The target, a bacterial cupin: MHRHPLMTAAAIAALPESTFVHPLNPRAIRHGRSLGDAVGFEHIGVHLVRVEPGHDSTQYHVHQAEEEFIYILSGRGLAEIGDETVEVGPGDFMGFAAGGLAHSLSNPFTEDLVYLVGGMRLEFDICDYPKVNTRLYRRGDQRDYVNLSE

The starting design, a 94-residue minibinder: SREERRKRLETLMTLVLANLALKNHFEGIYERGKARGKLVAPAELRRRGEGKHRAVWRGARKYARKQRLDQRYLAETIQEIFRHHLNHYLRLIQ

The predicted pose of the binder on its target:
């Protein structure tokens, strides 16, 4: 099915939000709208994401095959990138090459953090979560979280 | 380089498939034991697990030779995957 390539701001605002709670971080709660699915993307995921004050966006991680980016639209966030912690805000771009520095994003501030996130949709990926010593093995929709401490 | 990226992706694919094969093997043994009301003894689980590990590694090694992947890295990592799943299911049957 061919979908119209334009999503106006009004059309995007009318999309329902889906809430995701990260299985490895109960503080990681985000509300997203899939722009990529709305326009028919199969290989690129694109979401408009909102993270409320006091919540995290993710668990500290690195993808070993998929590339990912985040572009901040409003609010402020606290990004951990490798050993560095830095505040990010509107207009900032973070690009995460596969196998690079592990990273996380959180909202310890008082306003919603809103960003655009994009990433690859490969058939296979491995994602490492160093702070919880866990490796995710993924094939398509099948996800297997393996705790490396055991 | 494109060759380094190809090898990285083929290695990741090999590890994902090895993990799935080992996980499904142990899960199948455990679930059949639960369904029959008789869990496999630890020594038998180890024996069956070792057989599967050897078979998975043999297939992965053949592929790694063909694709010129890092065989040492794959051997070590697949052994870690095997050990993890074995230990997990050893805890479940005790």
């Amino acid at each position: 099915m061919h979908r119209h390539p334009l999503m106006t701001a009004a059309a995007i605002a009318a999309l329902p939000e889906s809430t995701f709670v990260h299985p490895l971080n109960p503080r990681a709660i985000r509300h997203g709208r899939s722009l990529g699915d709305a326009v028919g993307f199969e290989h690129i995921g694109v979401h408009l994401v909102r993270v409320e004050p006091g919540h995290d966006s993710t668990q500290y991680h690195v993808h070993q095959a998929e590339e990912e980016f985040i572009y901040i639209l409003s609010g402020r966030g606290l990004a951990e990138i490798g050993d560095e912690t830095v505040e990010v805000g509107p207009g900032d771009f973070m690009g995460f090459a596969a196998g690079g520095l592990a990273h996380s994003l959180s909202n310890p501030f008082t306003e919603d953090l809103v960003y655009l996130v994009g990433g690859m949709r490969l058939e296979f990926d491995i994602c490492d979560y160093p702070k919880v010593n866990t490796r995710l093995y993924r094939r398509g929709d099948q996800r297997d979280y393996v705790n490396l401490s055991e | 380089s494109r060759e380094e990226r190809r090898k990285r992706l083929e290695t990741l694919m090999t590890l994902v498939l090895a993990n799935l094969a080992l996980k499904n093997h142990f899960e199948g043994i455990y679930e059949r034991g639960k369904a029959r009301g008789k869990l496999v003894a630890p020594a038998e689980l180890r024996r069956r697990g070792e057989g599967k590990h050897r078979a998975v590694w043999r297939g992965a090694r053949k592929y790694a030779r063909k694709q010129r992947l890092d065989q040492r890295y794959l051997a070590e990592t697949i052994q870690e995957i095997f050990r993890h799943h074995l230990n997990h299911y050893l805890r479940l049957i005790q």

The site was a patch of β-strands and neighbouring loops. The binder's first helix laid Leu9, Leu12, Met13, Leu15, Val16 and Leu17 across a surface formed largely by target Gln64, Ala65, Phe124 and Ile126, then continued toward target Tyr137 and Asp144. Its third helix also met target Tyr137 and reached Val146. All structures and changes in binding described here were computed, and none was measured at the bench.

In trial 1, R8D/L20Y made predicted binding far weaker. Binder Arg8 had donated a hydrogen bond to the backbone of target Gln64, which aspartate could not replace, while binder Leu20 had only grazed target Arg139 and Gln142. The variant could not be placed reliably, so neither substitution could be singled out.

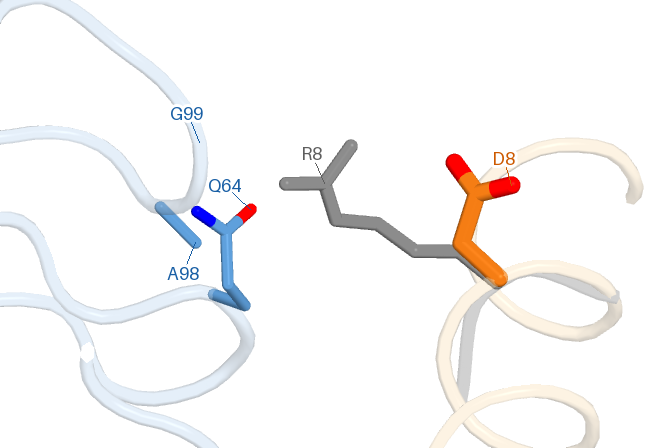
R8D overlaid on the earlier pose, with the old side chain in gray, the new one in orange, and target Gln64, Ala98 and Gly99 in blue. Only one of the repeated predictions is pictured each time, with dashes for its possible hydrogen bonds; a bond that most other predictions lack is treated as absent in the text.

The L12E/V16K/N19Y mutant of trial 2 was expected to bind far less avidly than the starting design. Binder Leu12 and Val16 had together covered target Ala65, Phe124 and Ile126, and binder Asn19 had hydrogen-bonded to target Asp144. No trustworthy complex emerged. Burying two charges against that greasy surface was a plausible cost, though the bulky tyrosine may have contributed.

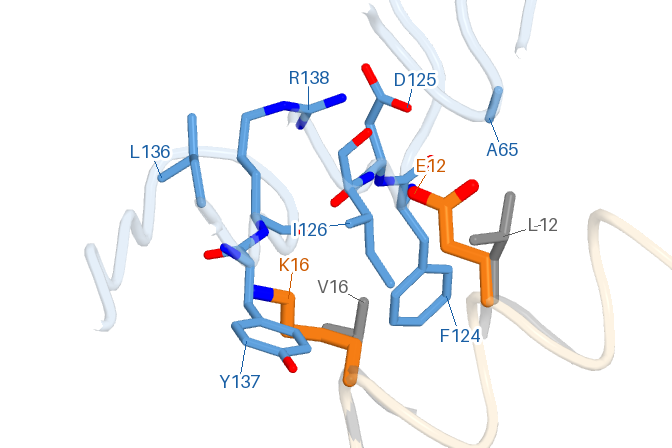
L12E and V16K overlaid on the earlier pose, near target Ala65, Phe124, Ile126 and Tyr137.

For N19M/L20Y/R91P, trial 3, the prediction was a large improvement. Binder Met19 traded the hydrogen bond for packing against target Tyr137, Asp144 and Val146. Binder Tyr20 reached much further than leucine, lying against target Arg139, Gln142 and Asp144 and hydrogen-bonding to Asp144 and the backbones of Tyr137 and Gln142. Binder Val16 also gained target Arg139, while Pro91 gave up arginine's salt bridge to target Glu150. Fuller coverage of the strands probably helped, though the substitutions were not separated here. All three were carried forward.

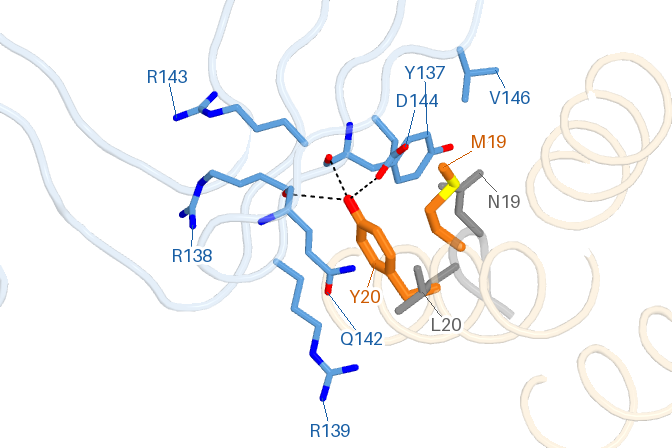
L20Y and N19M beside target Tyr137, Arg139, Gln142, Asp144 and Val146.

Versus this new best design so far, M19N in trial 4 was predicted to bind worse. Binder Asn19 recovered its hydrogen bond to target Asp144 but lost methionine's packing on Asp144 and Val146. Binder Lys23 lost its salt bridge to that aspartate, and binder Tyr20 shifted a hydrogen bond from the aspartate's side chain to its backbone. With tyrosine next door, methionine seemed the better fit, and it stayed.

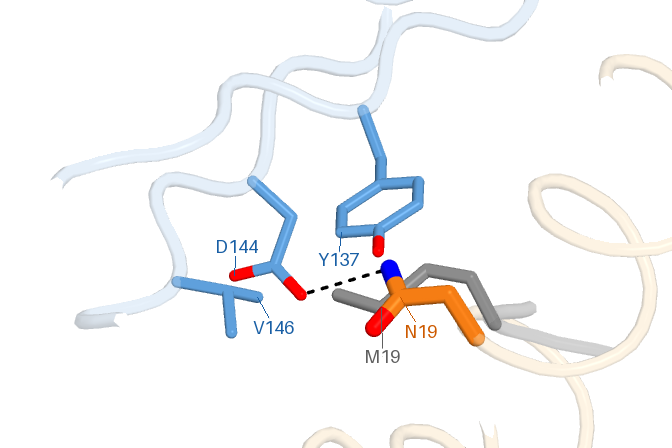
M19N with target Tyr137, Asp144 and Val146.

In trial 5, R8L/V16K/I81F made modelled binding far weaker. Binder Arg8 had bonded to the backbone of target Gln64, Val16 had sat on target Phe124, Ile126 and Arg139, and Ile81 on target Tyr137. Without a dependable pose, the new contacts were unknown. Lysine at 16, facing hydrophobic residues and a like charge, was again a suspect.

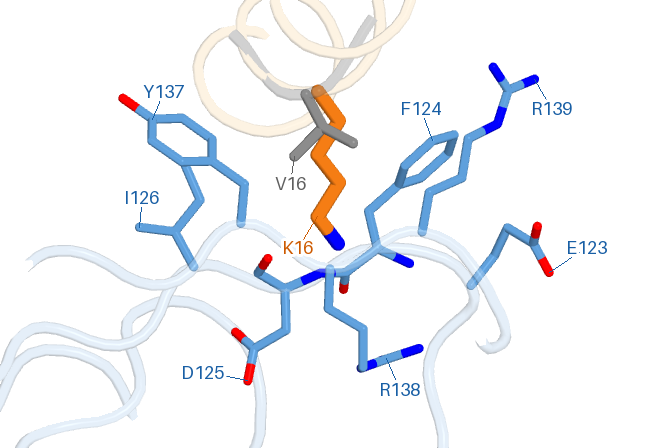
V16K overlaid on the earlier pose, near target Phe124, Ile126 and Arg139.

The M19H mutant of trial 6 was expected to bind about as well as the best design so far. Binder His19 kept the packing on target Tyr137 and Asp144, lost Val146, and added a hydrogen bond to Asp144. The gains and losses apparently balanced, and methionine was retained.

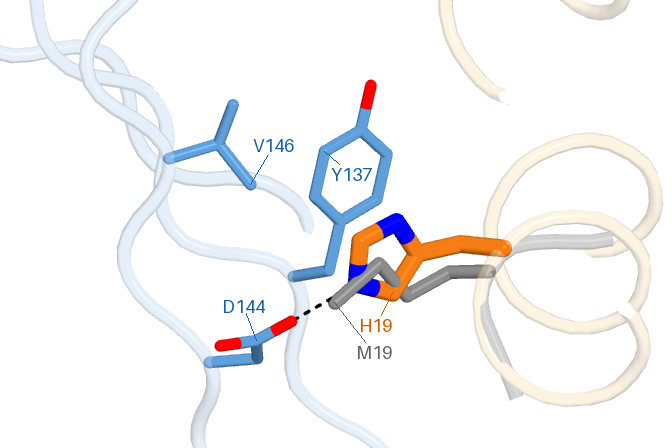
M19H with target Tyr137, Asp144 and Val146.

For M19W/K23N, trial 7, the computed result was a large setback. Binder Met19 and Lys23 had both rested on target Asp144, the lysine also pairing with its charge. The variant found no convincing placement. Tryptophan may have been too large, and asparagine could not supply the salt bridge, but their effects could not be told apart.

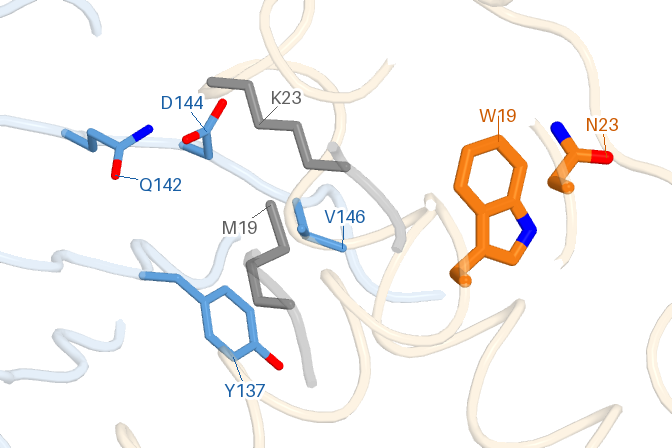
M19W/K23N overlaid on the earlier pose, near target Tyr137, Gln142, Asp144 and Val146.

Against the best design so far, R8H/L15E/H84M in trial 8 was predicted to bind about equally well. Binder His8 preserved the backbone hydrogen bond to target Gln64. Binder Glu15 kept leucine's contact with target Ile126 and added a salt bridge to Arg135 and a hydrogen bond to Tyr137, while binder Met84 touched target Asn147 as well as Val146. Packing lost by binder Val16 and Met19 may have offset these gains, and the set was not adopted.

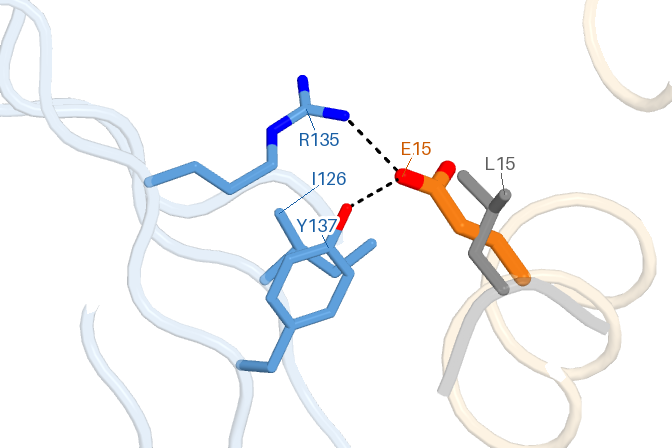
L15E with target Ile126, Arg135 and Tyr137.

In trial 9, V16K/E80L/H84M made predicted binding weaker. The binder took a different pose: Lys16 left the hydrophobic patch to bond with the backbone of target Glu150. Binder Leu80 and Met84, at positions formerly near target Leu148 and Val146, now lay on target Gln64 and Ile126. A greasier third helix seemed to have replaced a first helix that no longer suited the patch.

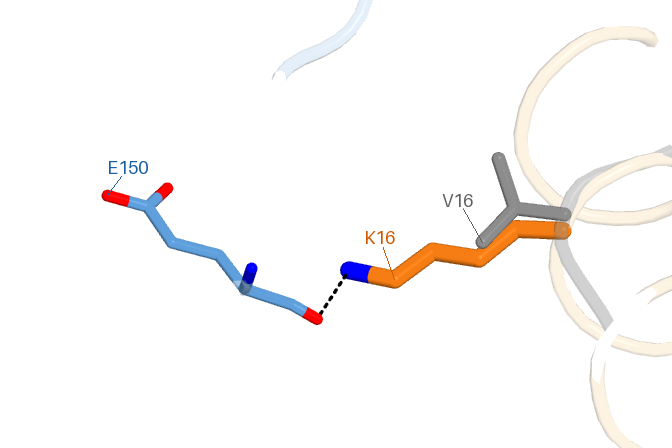
V16K near target Glu150, with the old binder overlaid on the new pose.

The L15D/Y73F mutant of trial 10 was expected to bind far less avidly than the best design so far. Binder Leu15 had covered target Ile126, and binder Tyr73 had hydrogen-bonded to target Arg135. No reliable pose remained. Phenylalanine lacks the hydroxyl for that bond, and aspartate offers less reach and nonpolar surface than the glutamate tolerated earlier, so either could have mattered.

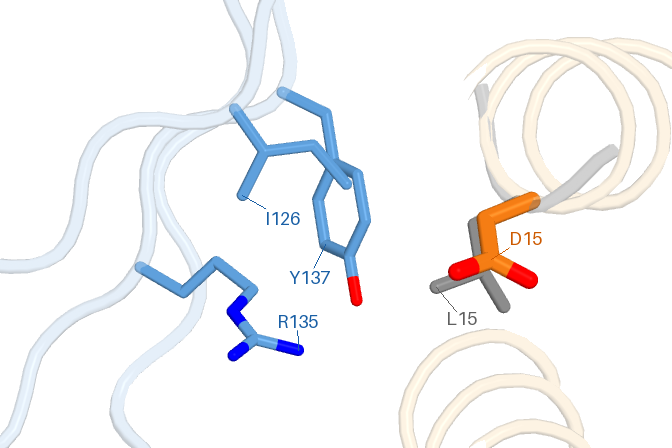
L15D with target Ile126, Arg135 and Tyr137.

For L12V/Y20F, trial 11, the prediction was an improvement. Although smaller than leucine, binder Val12 kept target Gln64, Ala65 and Ile126 and added Phe124 and Asp125, perhaps by letting the helix settle closer. Binder Phe20 lost tyrosine's hydrogen bonds but lay against target Tyr137, Arg139, Gln142 and Asp144, suggesting that the ring mattered more than the hydroxyl. Both substitutions were carried forward.

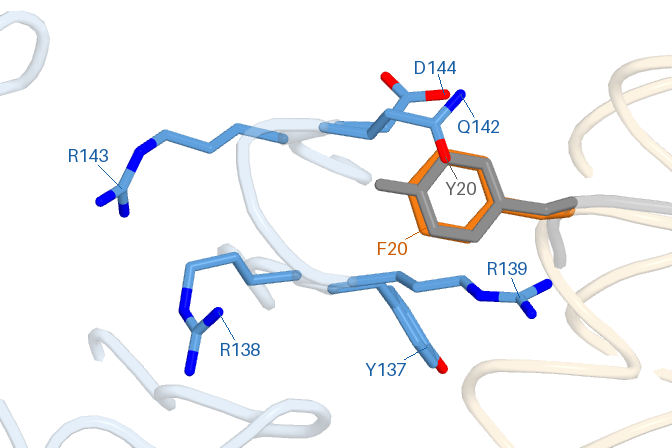
Y20F beside target Tyr137, Arg139, Gln142 and Asp144.

Versus the updated best design so far, V16F in trial 12 was predicted to bind far worse. Binder Phe16 still touched target Phe124 and Arg139 but lost Ile126. Binder Val12 also came off target Ala65 and Asp125, and binder Leu17 off target Phe124, as though the large ring had propped the helix away from the surface.

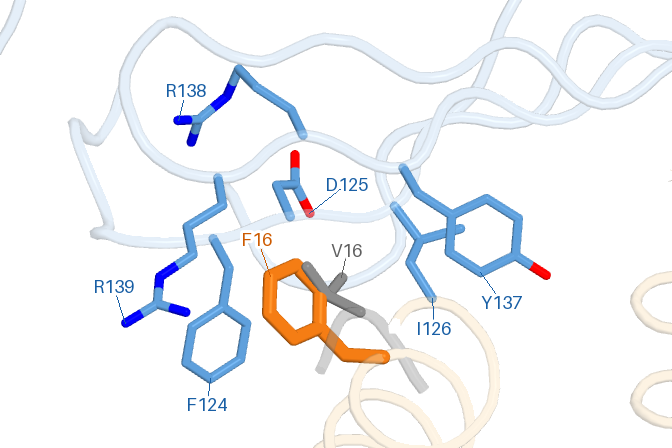
V16F beside target Phe124, Ile126 and Arg139.

In trial 13, V12W/H84Y made computed binding far weaker. Binder Trp12 gained a backbone hydrogen bond to target Gln64 but lost Ala65, Phe124 and Asp125, and binder Arg8 lost its packing on target Gln64 and Ala98. Binder Tyr84 met target Val146 as histidine had. The contacts pointed toward crowding at position 12, although that substitution was not tested alone.

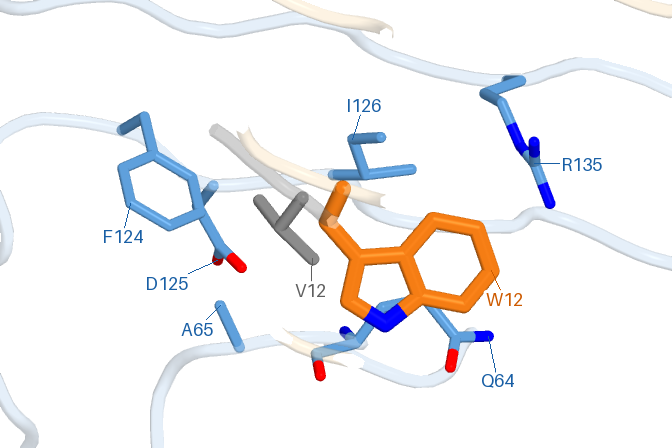
V12W beside target Gln64, Ala65, Phe124, Asp125 and Ile126.

The L9Y/M13F/L15A mutant of trial 14 was expected to bind less avidly than the best design so far. Binder Tyr9 contacted target Leu122 instead of Ala65, while binder Phe13 stayed on target Phe124. Binder Ala15 scarcely reached target Ile126, and binder Phe20 lost target Tyr137. Thinner hydrophobic coverage was a likely explanation.

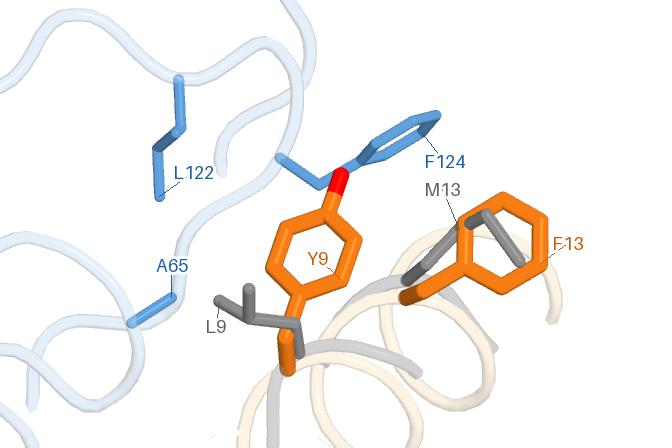
L9Y and M13F with target Ala65, Leu122 and Phe124.

For M19N, tried again in trial 15, the modelled result was an improvement. As before, binder Asn19 touched target Tyr137 and exchanged packing on Asp144 and Val146 for a hydrogen bond to Asp144, and binder Lys23 lost its salt bridge. This time binder Leu17 also gained target Arg139. Such similar contacts did not fully explain the reversal from trial 4, but the binder now carried Val12 and Phe20, and removing the neighbouring hydroxyl may have given asparagine better access to the aspartate. The substitution was kept.

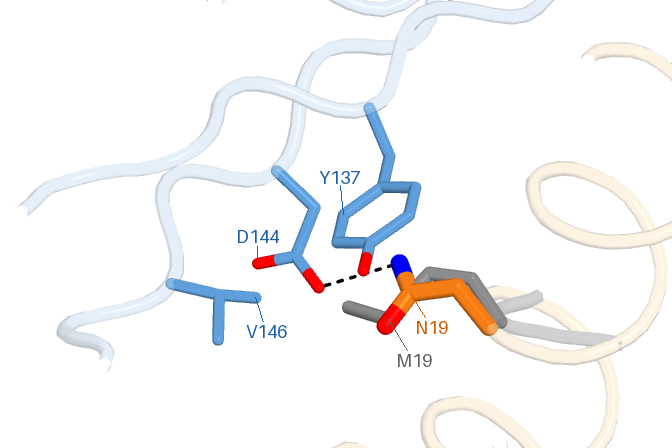
M19N beside target Tyr137, Asp144 and Val146.

That design was the best overall, differing from the start by L12V/L20F/R91P. It was predicted to bind far better than the start, with a confidently modelled interface.

Its sequence: SREERRKRLETVMTLVLANFALKNHFEGIYERGKARGKLVAPAELRRRGEGKHRAVWRGARKYARKQRLDQRYLAETIQEIFRHHLNHYLPLIQ

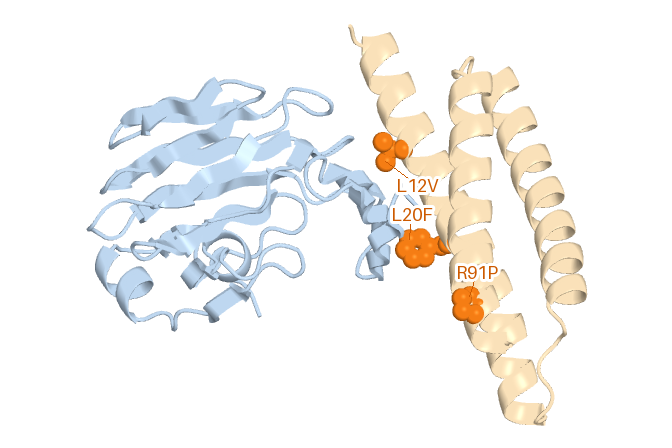
The whole final complex, with the target in pale blue, the binder in pale orange, and the side chains that differ from the start as orange spheres.

Taken together, the predictions favored compact hydrophobic residues at binder positions 12 and 16, valine at both, over target Phe124 and Ile126, with nonpolar support from positions 9, 13, 15 and 17. They favored an aromatic ring at 20, lying across the target stretch from Tyr137 to Asp144. Position 19 depended on context: methionine or histidine suited the Leu12/Tyr20 binder, whereas asparagine outdid methionine alongside Val12 and Phe20. On the third helix, the best design retained Tyr73, Ile81 and His84 against target Arg135, Tyr137 and Val146, while the salt bridge from position 91 appeared dispensable. The predictions argued against a large ring at 16 and, less cleanly because other substitutions came along, against lysine at 16, charge or bulk at 12, tryptophan at 19, and short side chains at 15.